# An antibody Fv against a HicB-like antitoxin

The target, a HicB-like antitoxin domain-containing protein from the Parcubacteria group, poses a mixed chemical problem. Its largely helical site places nonpolar side chains, which favor burial, beside acidic ones, which need water or polar partners. A binder must accommodate both.

All structures and binding outcomes here are computed, not measured in an assay.

Target sequence: MAIQKHTKTNVLNLTLTVQVFKEGKYFVSYNPELKVASCGKNIDEAKEKLKEAISGFLKSAKAMNTLDEIMEEAGFSYKKHQWFTPDLLVMDRLSLAF

Starting Fv: VH: EVQLVQSGAEVKKPGSSVKVSCKASGGSFSKYVISWVRQAPGQGLEWMGGIITGLGTINYAQKFQGRVTITADESTSTAYMELSSLRSEDTAVYYCARKPYLDPENPYYSWGQGTLVTVSS VL: NFMLTQPHSVSESPGKTVTISCTRSSGRIRSFRLYWYQQRPGSAPTTVIYRGNKRPSGVPDRFSGSIDSSSNSASLTISGLKTEDEADYYCQSIDVRSLTLVFGGGTKLTVL

Modelled complex:
């Protein structure tokens, strides 16, 4: 089967932020780096559907020759023919009295 | 050399629909970006929408959202563009074009011959 | 959303050099997704430049493309102008977020 050899060697391995919010009876998943959202009936489904949505978006951007700008806007750096995830140092919540 | 061959000219009444086909003769249709572009008489090129075969991604220009439907049949190497609720200002030559997205040597569009659609009362 | 602006027409004599500009209204113009098309009267467009400065096989090397970041514009240059180069020329780029194509308004080249 000839198709496997190129698919495995060309896979982007990215570590991406996942945020999940409850919205009524559904869960909304969000990736802030690429600004992609999805949803599911539980947390695991919302995360899996987000992974699928991100993969589809990146494959389409590559096919349209827009991947370089999308990744740069998201803060990724391109080195040695690979994209490197921006360093996420802190994820926090602030309390503000108003 | 693979050529894109489009369906023949059509004359349509306002309010009707038209479906233009685009076939890749003697070649593959998988793993291409397919775009539909129209050109009204004496006017420039206007992008209508496109499909990325193999991935199934479809995008439409905002102007045509809700009136255009783009599909592809990879088994027959044919793409389709259907425009509904036709008006006289939809009179134009409709082009298909394809670009390979996994071929590093030819990453540019090849164009079909065009299909004239005339919308008249 | 952005627009690509081209001059409506340009003219030049055979053997001379002509340059057609394509200016992007917002966001930076990028060579990797910039294309130029030639359309002779009564014919379908053909690609003469892709990725800002590369030529498809069969396109003469007297066709060249360039990017000027300071004016946020691309240029198509045709040297050794021939009467057969008389055509409409369009630049095209891509809106990266929506994955939609954007065409310039077109430039009619007259060879006198």
């Amino acid at each position: 089967m000839a198709i496997q050899k190129h698919t495995k060697t060309n896979v982007l391995n990215l570590t991406l932020t996942v945020q999940v919010f409850k919205e009524g009876k559904y869960f909304v998943s969000y990736n802030p780096e690429l600004k992609v959202a999805s949803c599911g009936k539980n947390i695991d489904e919302a995360k899996e559907k987000l992974k699928e949505a991100i993969s589809g978006f990146l494959k389409s951007a590559k096919a349209m020759n827009t991947l370089d700008e999308i990744m740069e806007e998201a803060g990724f750096s391109y080195k040695k023919h690979q994209w490197f995830t921006p360093d996420l140092l802190v994820m926090d919540r602030l309390s503000l009295a108003f | 050399e693979v050529q894109l061959v489009q369906s023949g000219a059509e004359v349509k009444k306002p309010g009707s629909s038209v479906k233009v086909s685009c076939k890749a003769s003697g070649g593959s249709f998988s793993k291409y970006v397919i775009s539909w572009v129209r050109q009204a008489p004496g006017q420039g090129l206007e992008w209508m929408g496109g499909i990325i075969t193999g991935l199934g991604t479809i995008n439409y220009a905002q102007k045509f959202q809700g009136r255009v439907t783009i599909t592809a049949d990879e088994s027959t190497s044919t793409a389709y563009m259907e425009l509904s609720s036709l008006r006289s200002e939809d009179t134009a030559v409709y082009y298909c074009a394809r670009k390979p997205y996994l071929d590093p040597e030819n990453p540019y569009y090849s164009w079909g011959q065009g299909t004239l659609v005339t919308v008249s009362s | 959303n952005f627009m690509l602006t081209q001059p409506h027409s340009v003219s030049e004599s055979p053997g001379k050099t002509v340059t057609i500009s394509c200016t992007r209204s917002s966001g930076r113009i990028r060579s990797f997704r910039l294309y130029w098309y030639q359309q002779r009267p009564g014919s379908a467009p053909t690609t003469v430049i892709y990725r800002g400065n590369k030529r498809p096989s069969g396109v003469p090397d007297r066709f060249s493309g360039s990017i000027d970041s300071s004016s946020n514009s691309a240029s198509l240059t045709i040297s050794g102008l021939k009467t057969e180069d008389e055509a409409d020329y369009y630049c095209q780029s891509i809106d990266v977020r929506s994955l939609t194509l954007v065409f310039g308004g077109g430039t009619k080249l007259t060879v006198l």

The prefixes H: and L: mark the binder's heavy and light chains, and unprefixed residues belong to the target. Numbering is sequential along each chain. Each round mutates the current lead, initially the starting Fv.

## CDR-H2 and the light-chain loops

In round 1, H:L55S yields a binder predicted to grip the target less firmly than the current lead. H:Leu55, in CDR-H2, rests against Lys59, whose long hydrocarbon stem can make nonpolar contacts. Serine may be too short and polar to substitute, though the variant has no reliable structure to check.

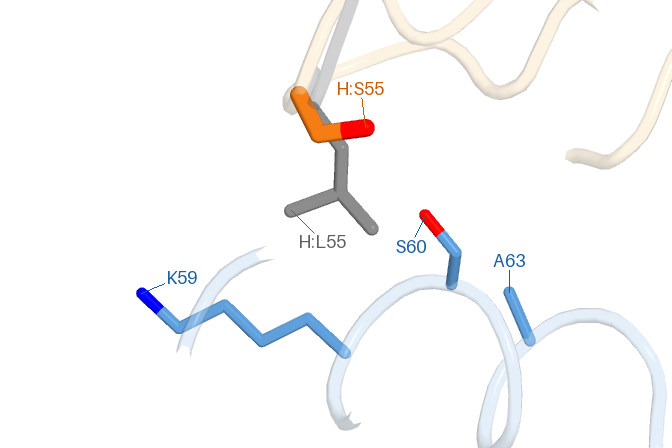
H:L55S beside Lys59, Ser60 and Ala63, with the old side chain gray, the new one orange and target residues blue. Here and below, any dashes link polar atoms that lie close in one sampled model; the text counts only contacts that most of the models share.

In round 2, the H:I52W+L:R33N variant's predicted binding underperforms the current lead. H:Ile52 lies against Ser60, Ala63 and Met64. L:Arg33, in CDR-L1, hydrogen-bonds to the Asn65 backbone and forms salt bridges with Asp68 and Glu69. Tryptophan adds bulk and asparagine removes charge, but the variant's placement is uncertain and neither mutation can be singled out.

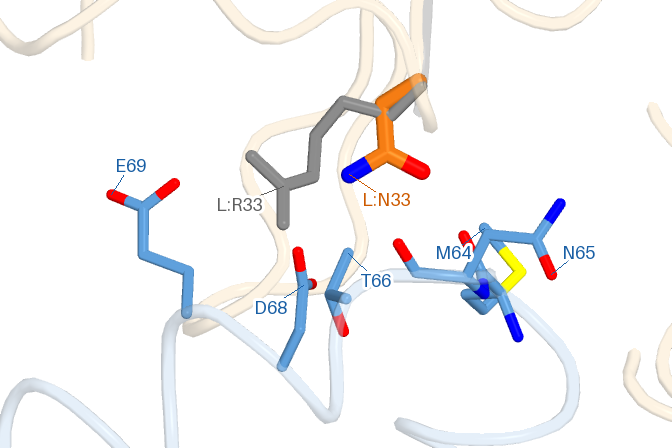
L:R33N near Asn65, Thr66, Asp68 and Glu69, with the variant overlaid on the earlier design's pose.

In round 3, the L:I94V+L:L101R variant's modelled grip is looser than before. In CDR-L3, L:Ile94 contacts Thr66 and L:Leu101 grazes Met64. Trimming the first or charging the second could be costly, but no dependable model shows which. The starting Fv remains the current lead.

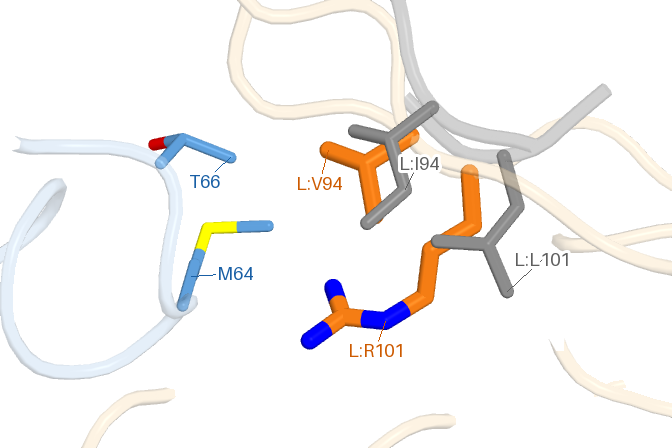
L:I94V+L:L101R beside Met64 and Thr66.

## The acidic edge

Following H:V33L+L:V96R in round 4, the complex is predicted to be about equally stable, and neither mutation is kept. L:Arg96 retains valine's contacts with Thr66, Glu69 and Ile70 and adds salt bridges to Glu69 and Glu73. In CDR-H1, H:Leu33 keeps Met64 but loses Ala63, while H:Lys99 loses its hydrogen bond to the Ala63 backbone. Gains and losses may cancel.

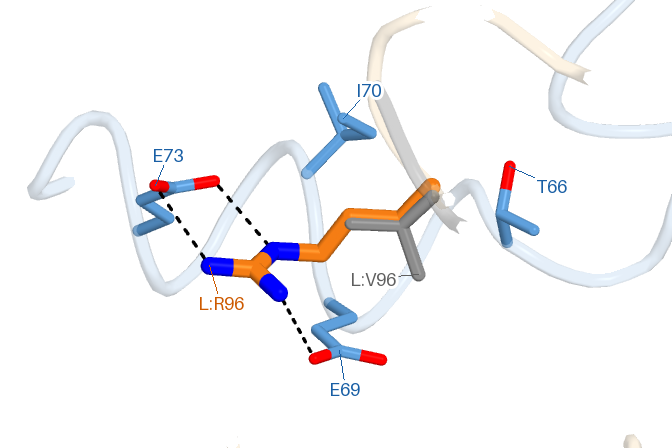
L:V96R among Thr66, Glu69, Ile70 and Glu73.

Round 5 puts L:R33S in the binder: likely a better binder by prediction, and it becomes the current lead. Serine gives up arginine's salt bridges and hydrogen bond, only brushing Thr66 and Glu69. Nearby, L:Leu99 gains Phe57 and loses Thr66, and L:Phe32 eases away from Asn65. One inference is that arginine's bonds did not repay the cost of immobilizing and partly dehydrating a long, charged side chain.

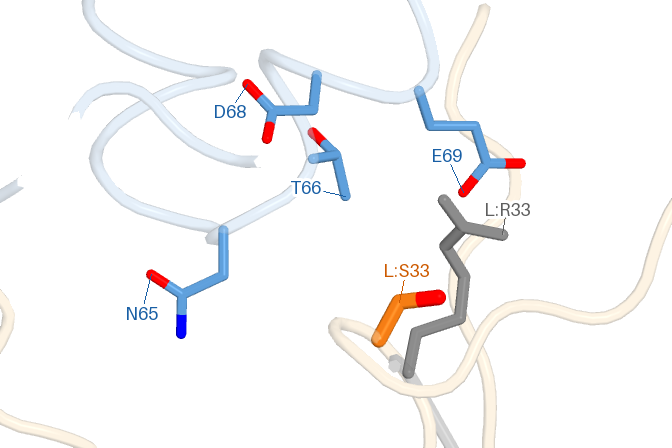
L:R33S beside Asn65, Thr66, Asp68 and Glu69.

For L:F32Q+L:S33N in round 6, the computed verdict is a roughly equivalent binder, so the current lead stays. Both positions previously made only glancing contacts. Now L:Gln32 forms a backbone hydrogen bond with Asn65, and L:Asn33 meets Thr66 and hydrogen-bonds to Glu69. These bonds may simply replace ones to water.

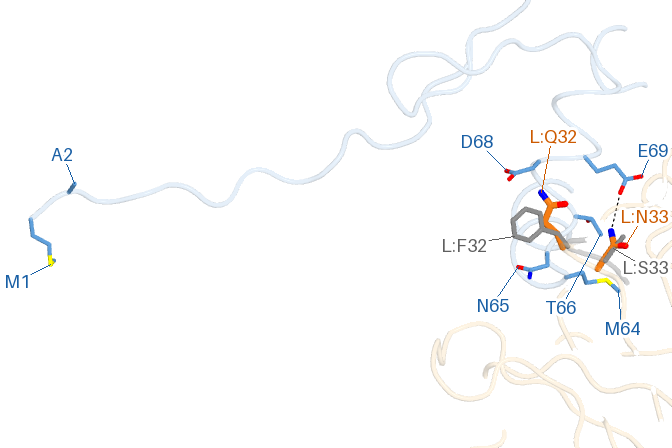
L:F32Q+L:S33N near Met64, Asn65, Thr66, Asp68 and Glu69.

In round 7, L:V96A yields a binder expected to grip more firmly, and it is carried forward. Alanine touches Thr66 and Glu69 as valine did, suggesting that valine's extra methyl groups are dispensable. Elsewhere, L:Arg28 gains a salt bridge to Glu72, while L:Arg97 loses both a bridge to Glu73 and a repulsive approach to Lys35. The benefit may therefore be indirect.

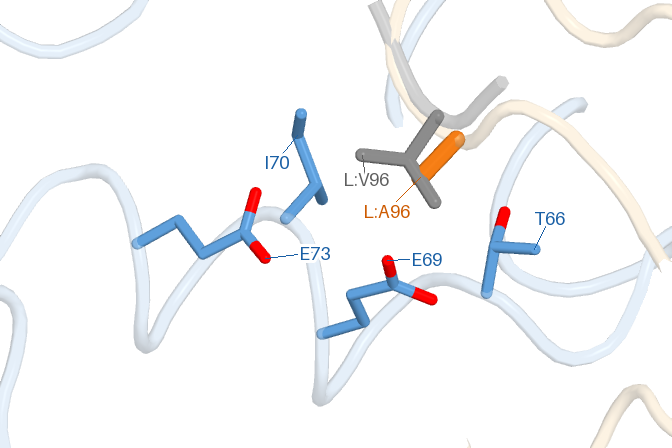
L:V96A beside Thr66, Glu69, Ile70 and Glu73.

## Around Met64

In round 8, the L:L99I variant's predicted binding parallels the current lead, and it is not adopted. Leucine contacts Phe57, Ser60, Ala61 and Met64. Isoleucine, which branches closer to the backbone, keeps only Phe57 and Met64, and the bridge from L:Arg28 to Glu72 also disappears. Covering those large nonpolar side chains may be this position's main job.

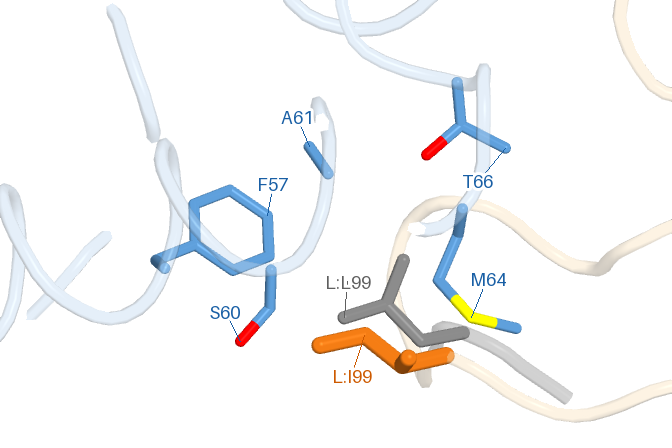
L:L99I among Phe57, Ser60, Ala61 and Met64.

In round 9, the H:I52S variant's computed grip is far looser than before. Isoleucine spans Ser60, Ala63 and Met64, whereas serine scarcely reaches Ala63. Because this mutation stands alone, the large loss belongs to this position, probably because a small hydroxyl-bearing side chain leaves the helix's nonpolar surface uncovered.

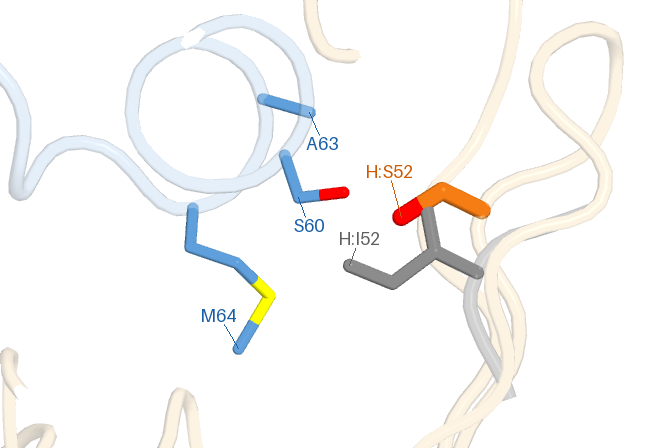
H:I52S facing Ser60, Ala63 and Met64.

Following L:F32M+L:I94T in round 10, the modelled complex is more stable, and both mutations enter the current lead. Flexible L:Met32 lies against Asn65 as the aromatic ring did, and the smaller, more polar L:Thr94 keeps isoleucine's contacts with Met64 and Thr66. These unchanged partners do not explain the gain, and the credit belongs to the pair.

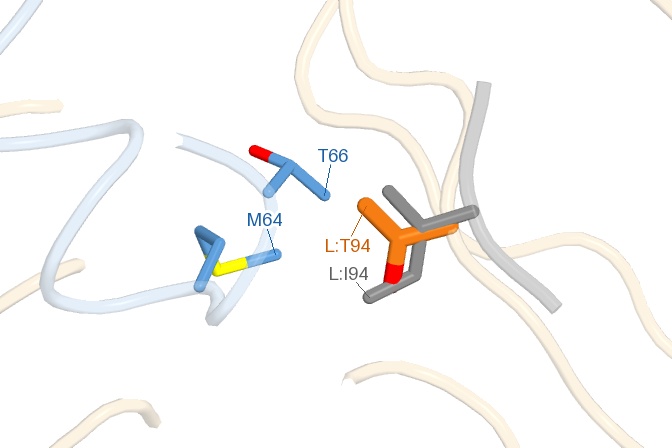
L:I94T beside Met64 and Thr66.

Round 11 introduces L:Y35W+L:L99V: by prediction, likely a poorer binder than the current lead. L:Trp35 only skims Asn65, as tyrosine did. L:Val99 keeps Met64 but no longer reaches Phe57, Ser60 or Ala61. Elsewhere, H:Thr57 loses its packing against Ser60, L:Met32 shifts from Asn65 to Asp68, H:Lys99 bonds to Asn65, and L:Arg30 pairs with Asp68. Valine's short reach is a plausible cause, although it is not tested alone.

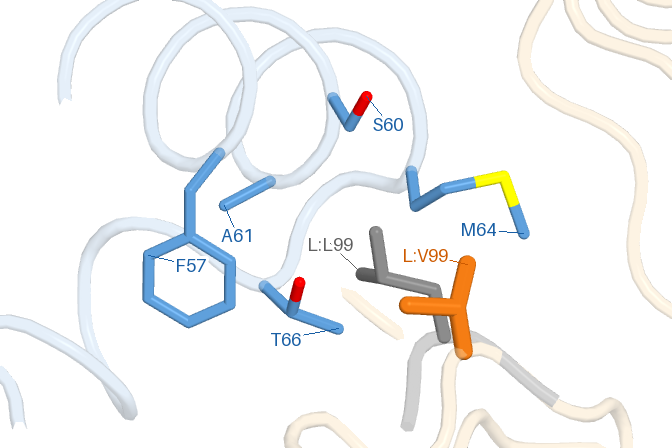
L:L99V near Phe57, Ser60, Ala61 and Met64.

For L:T94I+L:T100H in round 12, the predicted verdict is an equivalent binder, and the current lead stands. The restored L:Ile94 meets Met64 and Thr66 just as threonine does, and neither L:Thr100 nor L:His100 makes lasting target contact. This hints that L:Thr94 is not essential, though the accompanying histidine prevents a clean comparison.

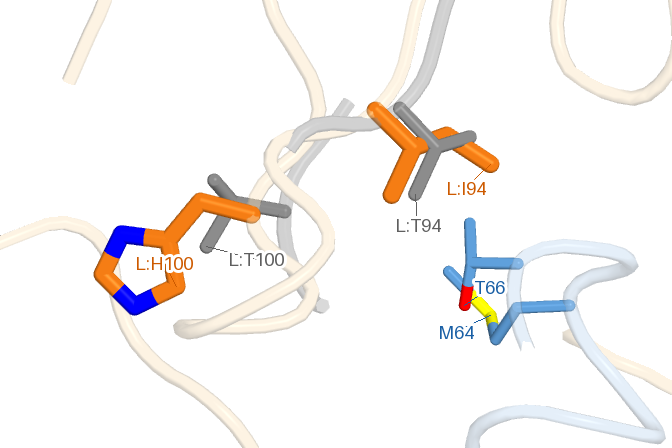
L:T94I+L:T100H with Met64 and Thr66.

## CDR-H2 and CDR-L3 along the helices

In round 13, H:L55N yields a binder predicted to hold the target less firmly. Asparagine trades leucine's contact with Lys59 for a hydrogen bond to Ser60, and H:Thr57 stops packing against Ser60. Together with the serine of round 1, this suggests that nonpolar contact is worth more here than a polar group.

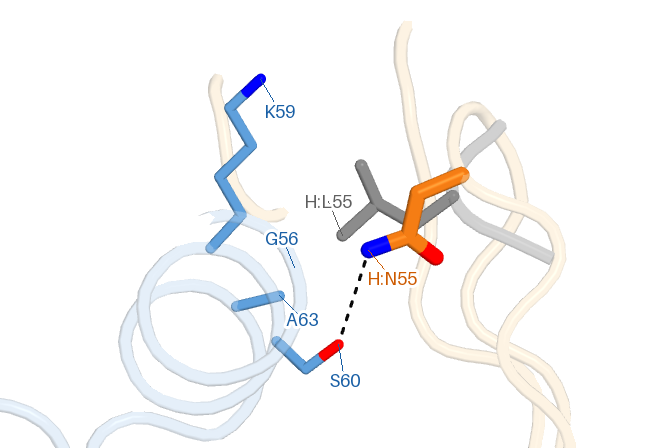
H:L55N near Gly56, Lys59, Ser60 and Ala63.

In round 14, the L:A96P variant's computed binding roughly matches the current lead, so alanine stays. Both residues sit against Thr66, Glu69 and Ile70. Proline restricts the backbone, and this part of CDR-L3 apparently tolerates that without benefiting.

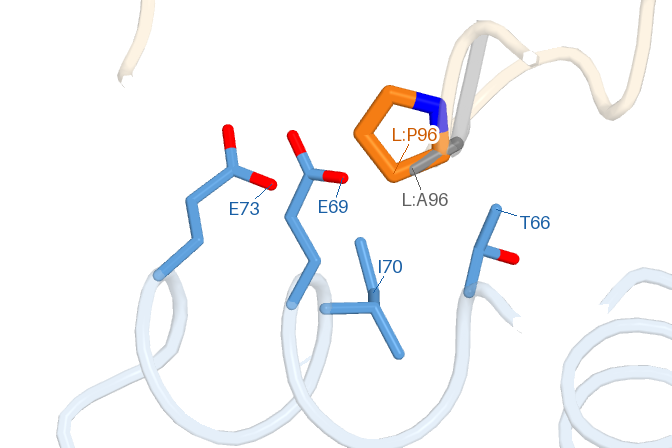
L:A96P beside Thr66, Glu69, Ile70 and Glu73.

In round 15, the L:S33M+L:L99Y variant's predicted grip is looser than before. L:Met33 settles against Thr66, which serine only brushed. L:Tyr99 keeps Ser60, Ala61 and Met64 but replaces packing against Phe57 with hydrogen bonds to the Phe57 and Ala61 backbones. L:Thr94 loses Met64, while L:Arg30 gains a salt bridge to Glu69 and L:Ala96 a backbone hydrogen bond with Thr66. The new polar bonds may not repay the lost packing, but either mutation could be responsible.

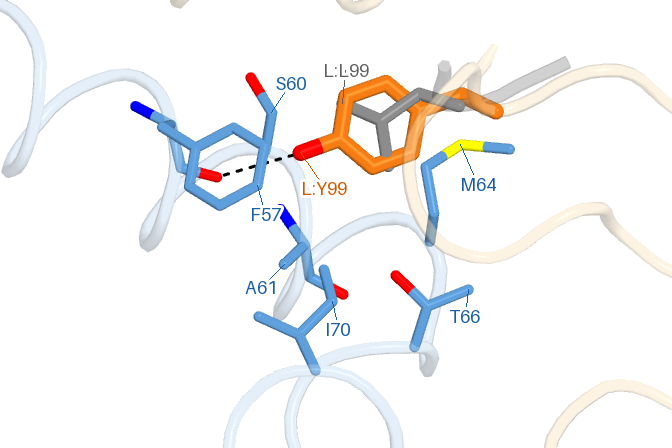
L:L99Y among Phe57, Ser60, Ala61, Met64, Thr66 and Ile70.

## The whole interface

The best design in the series comes from round 10 and carries L:F32M+L:R33S+L:I94T+L:V96A. It is predicted to bind far better than the starting Fv, with moderate confidence in the modelled interface.

Final Fv: VH: EVQLVQSGAEVKKPGSSVKVSCKASGGSFSKYVISWVRQAPGQGLEWMGGIITGLGTINYAQKFQGRVTITADESTSTAYMELSSLRSEDTAVYYCARKPYLDPENPYYSWGQGTLVTVSS VL: NFMLTQPHSVSESPGKTVTISCTRSSGRIRSMSLYWYQQRPGSAPTTVIYRGNKRPSGVPDRFSGSIDSSSNSASLTISGLKTEDEADYYCQSTDARSLTLVFGGGTKLTVL

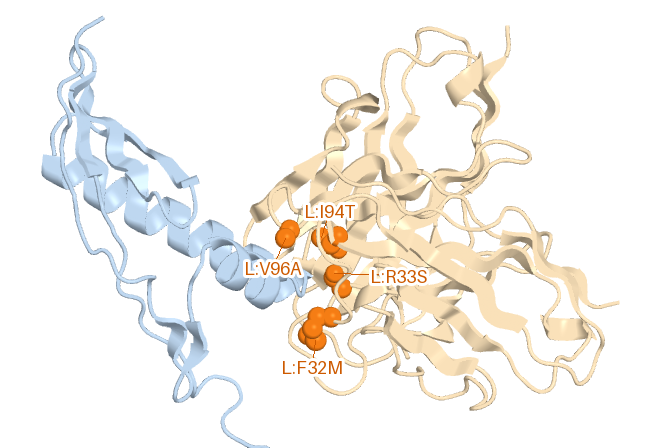
The final complex, with the target pale blue, the binder pale orange and side chains that differ from the start as orange spheres.

The predictions favor medium-sized aliphatic side chains over the stretch from Phe57 to Met64. H:Ile52 is the clearest case, supported by H:Leu55 against Lys59 and by L:Leu99, or isoleucine there, reaching Phe57 and Met64. H:Val33, H:Thr57, H:Lys99 and H:Tyr101 complete this surface, though their individual contributions are untested.

Toward the acidic edge, the predictions favor compact residues: L:Ser33, and L:Ala96 or proline in its place. L:Met32 and L:Thr94 are favored as a pair. Positive charge comes from L:Arg24, which pairs with Glu69, and from L:Arg28 and L:Arg30, which pair with Glu72.

They disfavor small polar replacements for H:Ile52 or H:Leu55 and arginine in place of L:Ser33. Less certainly, they disfavor valine or tyrosine in place of L:Leu99. On this target, they generally favor preserving nonpolar packing over adding hydrogen bonds or salt bridges.